Mutating a minibinder against Streptococcus Cmr5

The binder covered a mostly helical surface of Cmr5, a protein associated with the CRISPR type III-B/RAMP module. Small alanine and glycine residues lined this surface, with methionine, aromatic and polar side chains around them. The binder was a 71-residue chain with three helices. All structures and binding effects described here were computed, and none was tested by experiment.

Target sequence: MKKEQTMDKNRINQLLPIAVEVIEKELTEPIPNEFRGYIASFGAAITMGSLPAAVAYYSAKSKNAKEDRTKLPVMILEVLQKENTTITATTLFEYVTAFKNDNESFAIKEDVLHAAIAIKLGLNLFEIESKDEKVKEDEKNGG

Starting binder: SRYAPYADSPEGREEAERLFHEYAREQLAARPGLSPEERIELAARLAEEKFRDFGVDPDNPSPEFRAVFDQ

Predicted starting complex, target first:
Amino acid sequence: MKKEQTMDKNRINQLLPIAVEVIEKELTEPIPNEFRGYIASFGAAITMGSLPAAVAYYSAKSKNAKEDRTKLPVMILEVLQKENTTITATTLFEYVTAFKNDNESFAIKEDVLHAAIAIKLGLNLFEIESKDEKVKEDEKNGG
Amino acid sequence: SRYAPYADSPEGREEAERLFHEYAREQLAARPGLSPEERIELAARLAEEKFRDFGVDPDNPSPEFRAVFDQ
């Protein structure tokens, strides 16, 4: 059985203030709701594919995305660098492809997953723009 | 096709991760004149090949995979 990625609640709690600082730097309130979707889809892409492939895919501008989803890997790297000042990579793709062995690969994946979750939770502290009025009902009981 | 032989088992998917990593580094090294933006675009296209070979749409993942971060 291969090692299972597990989330450390203490680490996430420590990362949360950092994630809030990074979100304030990179995004402007009201924050587009699409970023919640980008975080969820990024996590899915890691699971269905791999960390390096997901990071590469999200690091390029997408013609189909309404918002600049490249902000997600940018914010993830910034969170990790504020937590660990020895990280010198200039892009998240560079960071996730720098490992030399399975132990480093595992640790890098844990880093990215923890930072992404901290960002997801940090977004809850910000005003989120409701860009899809069909998702919200105006006090009306829809069928 | 590069990754298709590896898509059907957990062990294969781990090997495909290494192969993607190695192939991406080789492709970027072969093109030292690319701008930073062009390097990322190349890496993204290489990632699309892997997702396609795995039968995965990273823009529209199935609902069970989208719940990975939902606790």

Each design was made from, and compared with, the best one so far, called the reference. All mutations were in the binder.

The first design, I40V with R66K, was predicted to be neutral and was not kept. In helix 2, Ile40 had touched target Ser59 and Ala60, while the shorter valine reached only Ser59. In helix 3, lysine merely grazed the target, as arginine had.

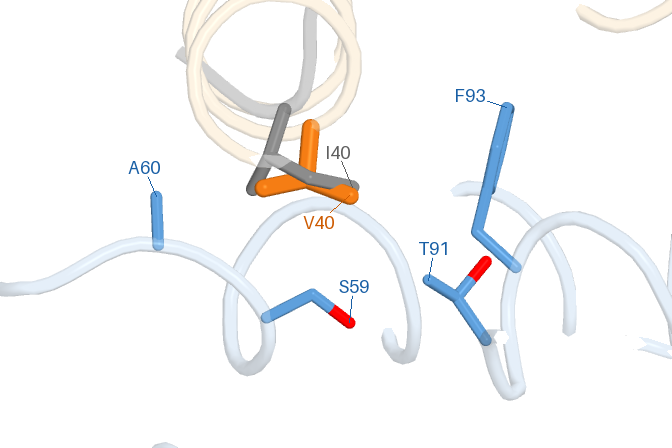
I40V near target Ser59 and Ala60, with the old side chain gray, the new one orange and target residues blue. These views use one predicted model apiece and draw its polar contacts as dashes; a bond that most other predictions lack is treated as absent in the text.

A43F, in helix 2, was disfavored by the calculation. Ala43 had rested against target Phe93, and with phenylalanine the complex could not be modeled reliably. The ring was probably too large for the space.

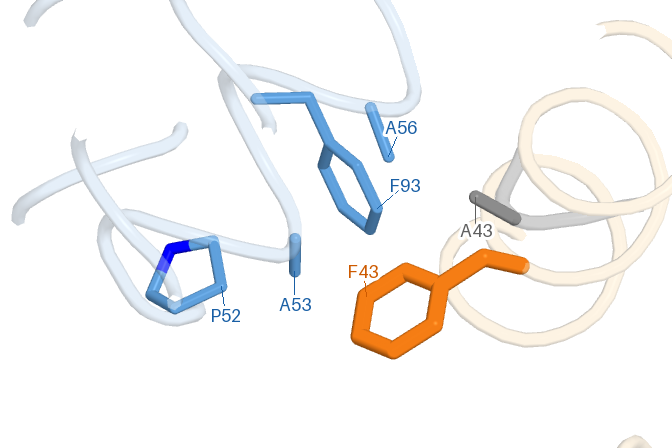
A43F near target Ala56 and Phe93.

R25Q with F51Y was predicted to bind more tightly and became the reference. In helix 1, Gln25 hydrogen-bonded to target Thr97, whereas arginine had made no lasting contact. In helix 2, Tyr51 kept the phenylalanine's packing on target Ala45, Gly49, Ala53 and Tyr57, added Met48, and hydrogen-bonded to the backbone of Ala45 and Ala54. Small residues leave backbone accessible, which may suit a ring tipped with a hydroxyl, but either mutation could have supplied the gain.

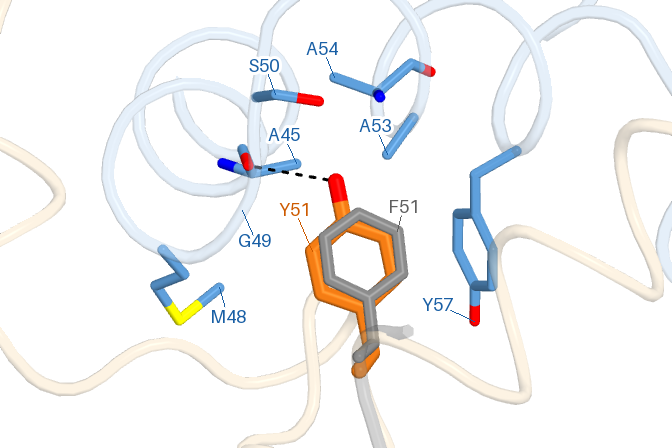
F51Y among target Ala45, Gly49, Ala53, Ala54 and Tyr57.

Y51S with V56H was predicted to be strongly deleterious, and no dependable pose emerged. Serine could hardly fill the tyrosine's site, and histidine put a polar ring in the loop where Val56 had touched target Met48. Either could have been responsible.

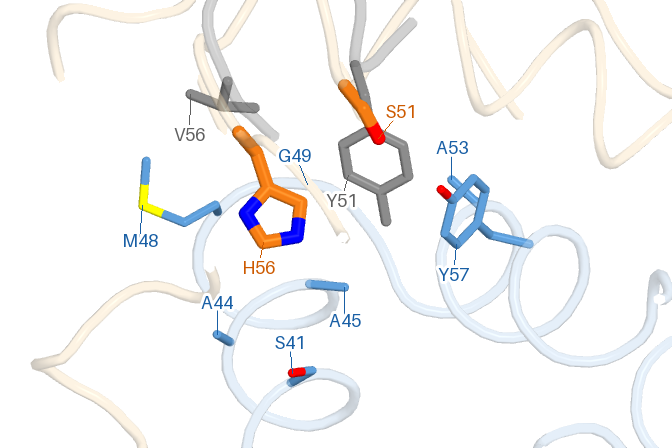
Y51S and V56H near target Ala45, Met48 and Tyr57.

The calculation favored E15V with E48R, and both were carried forward. Position 15 in helix 1 had no persistent target contact with either residue, and Arg48 in helix 2 lay against target Tyr57 as glutamate had. The pair removed negative charge, but the contacts did not explain the gain.

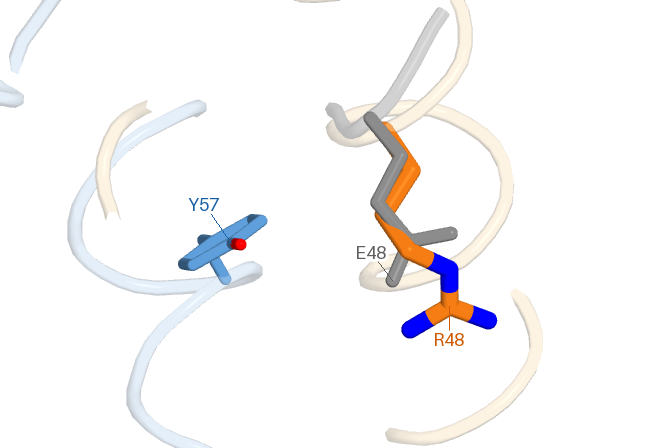
E48R beside target Tyr57.

P61R with D70N was predicted to bind much more weakly. The loop residue Pro61 had nestled against target Ala44 and Met48, whereas arginine only brushed Gly37 and Ser41. Position 70 in helix 3 stayed in marginal contact with target Lys120. Binder Tyr51 also lost target Met48, and Phe65 lost Thr47, suggesting that the compact proline had helped seat its neighbors, though it was not tested alone.

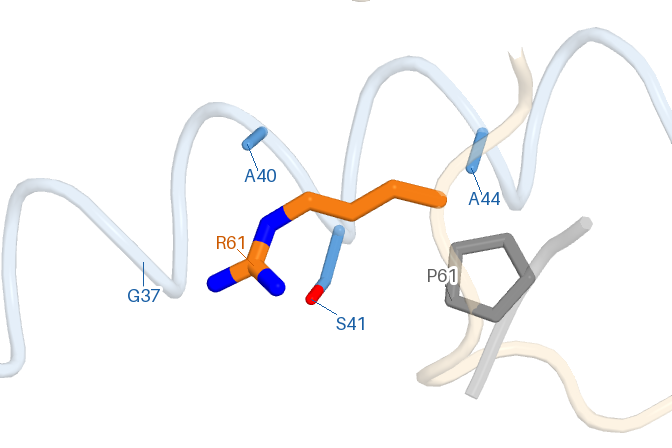
P61R near target Gly37, Ser41 and Ala44, with the old binder laid onto the new pose.

A43V with F65V was strongly disfavored. Val43 kept target Phe93 and added Ala56. In helix 3, Phe65 had covered target Ala44, Thr47 and Met48, but valine reached only Ala44. Binder Phe20 and His21 also lost some packing. Lost aromatic coverage, crowding at position 43, or both may have mattered.

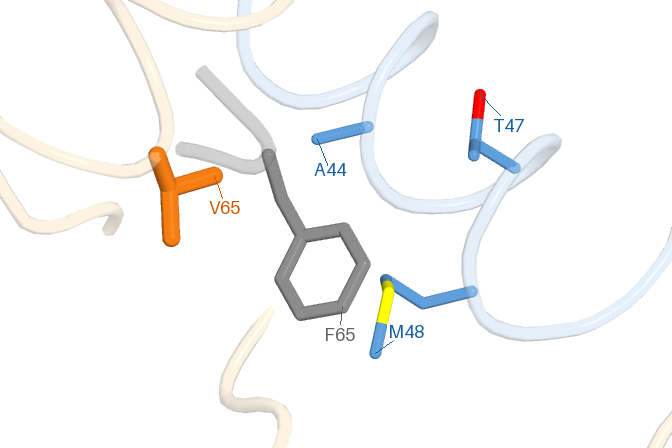
F65V beside target Ala44, Thr47 and Met48.

The loop mutations D57F and P58W were predicted to be highly deleterious, leaving the binder's placement uncertain. Asp57 had only skimmed target Met48 and Tyr57, while Pro58 had packed against both. Adjacent bulky rings may have crowded the site or reshaped the loop.

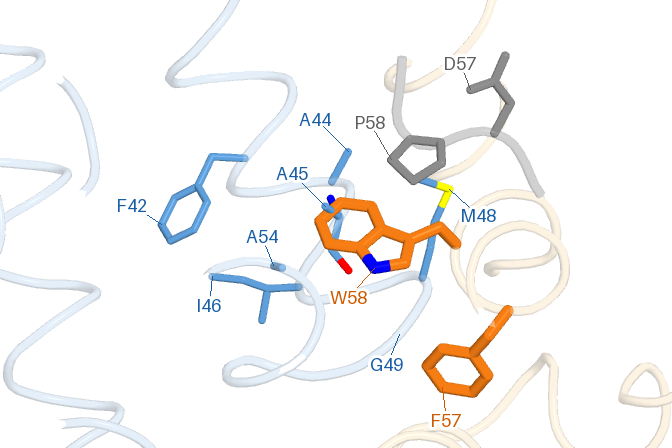
P58W and D57F near target Ala45 and Met48, with the variant laid onto the earlier pose.

I40K with Y51R was also strongly disfavored and gave no reliable complex. Flexible, charged side chains replaced the isoleucine at target Ser59 and Ala60 and the tyrosine at Ala45 and Ala53. Both probably fitted these uncharged sites poorly, although their effects could not be separated.

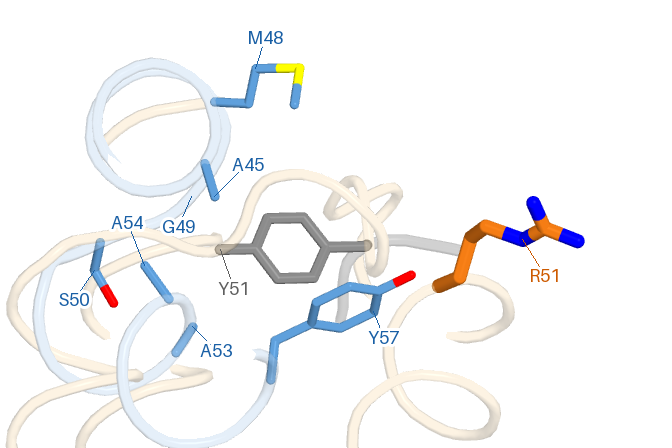
Y51R near target Ala45, Ala53 and Tyr57, with the variant laid onto the earlier pose.

K50Q, in helix 2, was predicted to be beneficial and became the reference. Glutamine kept the lysine's hydrogen bond to target Ser50 but gave up its packing on Gly49. Binder Phe54 now touched Gly49, Glu17 gained target Pro52, and Arg13 hydrogen-bonded to the backbone of target Met48, while binder Ala47 lost Tyr57. The shorter, neutral side chain may have let its neighbors settle closer.

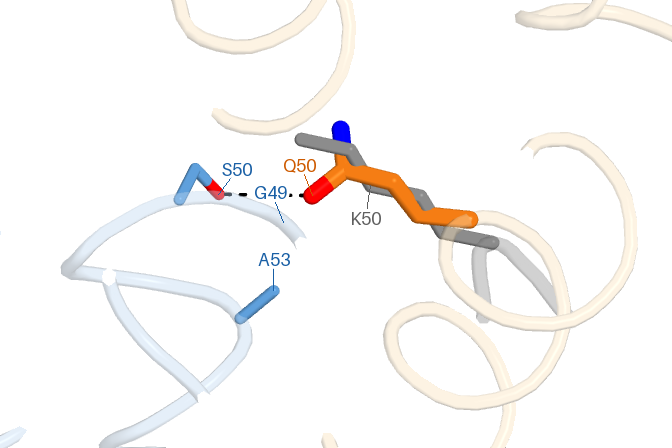
K50Q beside target Gly49 and Ser50.

E17F, in helix 1, was predicted to weaken binding. Phenylalanine touched target Ser50 and Pro52 as glutamate had, but the hydrogen bonds from binder Arg13 and Gln50 disappeared. Glutamate may have helped orient these polar neighbors.

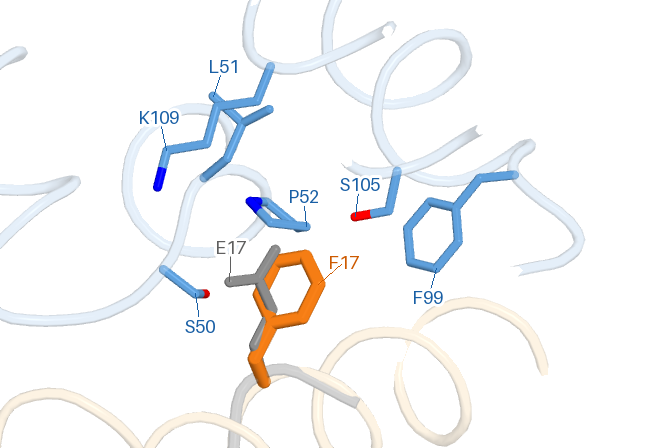
E17F beside target Ser50 and Pro52.

The calculation strongly disfavored R13E with D70T. Glutamate in helix 1 could not donate the hydrogen bond that Arg13 had made to the backbone of target Met48. Threonine lost the salt bridge that Asp70 formed with target Lys120 in this reference. Both losses may have contributed.

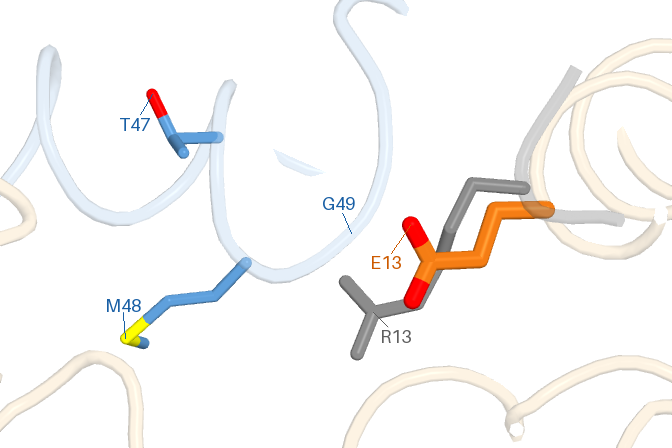
R13E near target Met48.

Y51N alone was predicted to bind far more weakly. Asparagine made only faint contact with target Ala53 and Tyr57, losing the tyrosine's broad packing and backbone hydrogen bonds. Binder Arg13 and Pro61 also lost their hold on target Met48. As with serine and arginine, polarity apparently could not replace the ring.

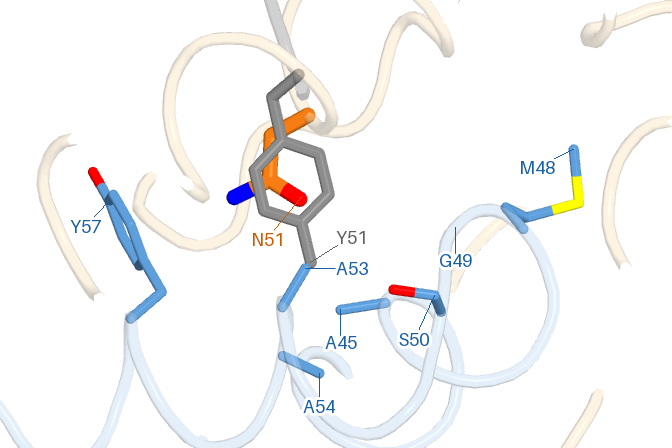
Y51N among target Ala45, Ala53 and Tyr57.

H21Y with V56I was predicted to be deleterious. In helix 1, Tyr21 still touched target Thr97 and Phe99 but lacked the histidine's hydrogen bond to the Thr97 backbone. Ile56 kept target Met48, while binder Tyr51 lost it. Either enlargement could have spoiled a close fit.

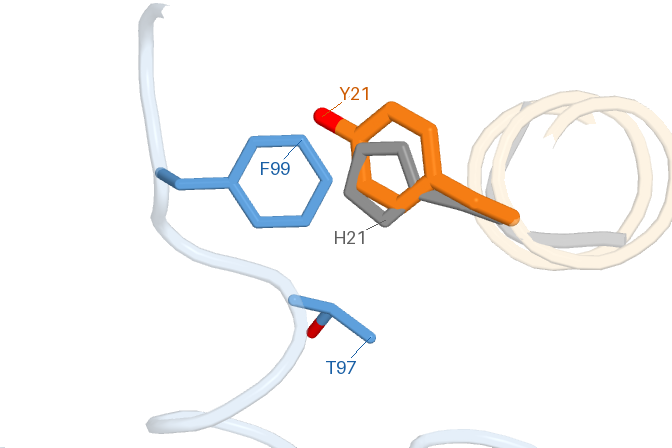
H21Y beside target Thr97 and Phe99.

E17R with I40L was disfavored. Arg17 left target Ser50 and Pro52 for Gly49, hydrogen-bonding to its backbone, and Leu40 kept target Ser59 but traded Phe93 for Thr91. As with E17F, the hydrogen bonds from binder Arg13 and Gln50 vanished, again suggesting a supporting role for glutamate.

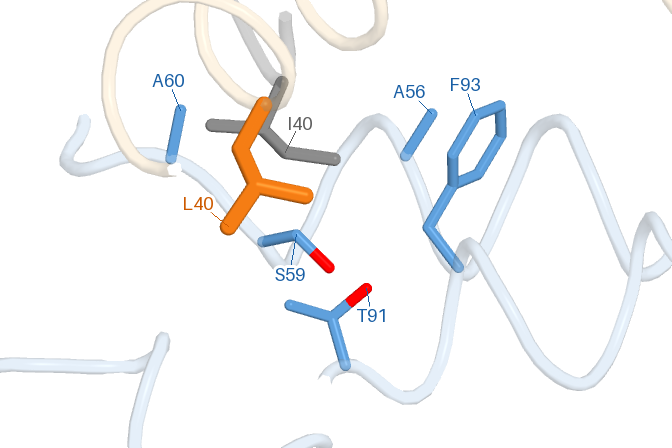
I40L near target Ser59, Thr91 and Phe93.

R13E with E17F was predicted to bind more weakly. Glu13 exchanged the bond to target Met48 for a salt bridge with Lys109, and Phe17 added target Phe99 to Ser50 and Pro52. Binder His21 lost its backbone hydrogen bond. The new contacts apparently did not repay the losses.

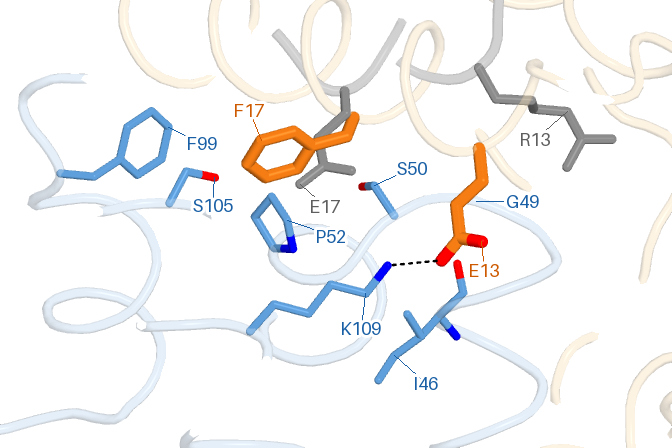
E17F and R13E near target Ser50, Pro52, Phe99 and Lys109.

R13E with H21Y was predicted to be strongly deleterious. Glu13 found no stable partner, and Tyr21 touched only target Phe99. Helix 1 thus lost its bonds to the backbone of target Met48 and Thr97, which a new salt bridge from binder Arg18 to target Asp102 seemingly could not offset.

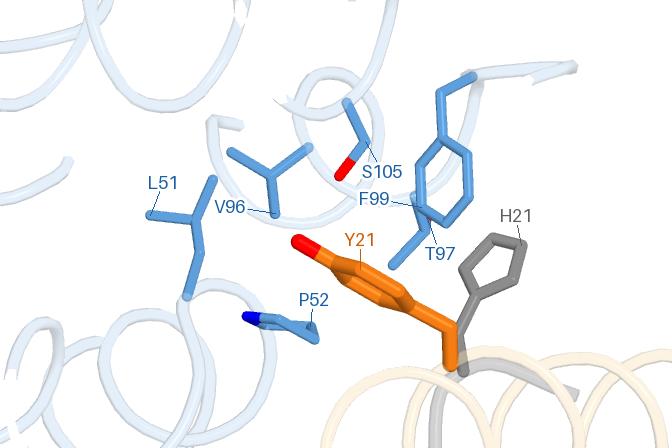
H21Y near target Thr97 and Phe99.

The best design carried E15V, R25Q, E48R, K50Q and F51Y. It was predicted to bind much more tightly than the starting binder, with a confidently modeled interface.

Final binder: SRYAPYADSPEGREVAERLFHEYAQEQLAARPGLSPEERIELAARLAREQYRDFGVDPDNPSPEFRAVFDQ

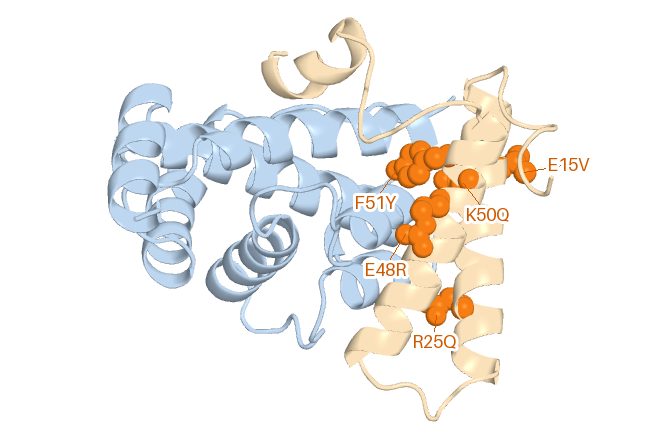
The final complex, with the target pale blue, the binder pale orange and side chains that differ from the start as orange spheres.

The predictions favored a tyrosine at binder position 51, packed among target Ala45, Met48, Gly49, Ala53 and Tyr57 and bonded to the backbone. Around it, the favored design set compact Val56, Pro58 and Pro61 and aromatic Phe65 against target Ala44, Met48 and Tyr57, with a small residue at position 43 facing target Phe93. Binder Phe20, Asp59 and Phe69 also made contacts but were never varied.

At the edges, the calculation favored neutral Gln50 at target Ser50, Glu17 beside Pro52, Arg13 at the Met48 backbone, His21 and Gln25 at Thr97, and Asp70 at Lys120, though most of this evidence came from paired mutations. It disfavored designs with small or charged residues at position 51, bulk at position 43 or in the loop, or substitutions that traded the hydrogen bonds of helix 1 for other contacts.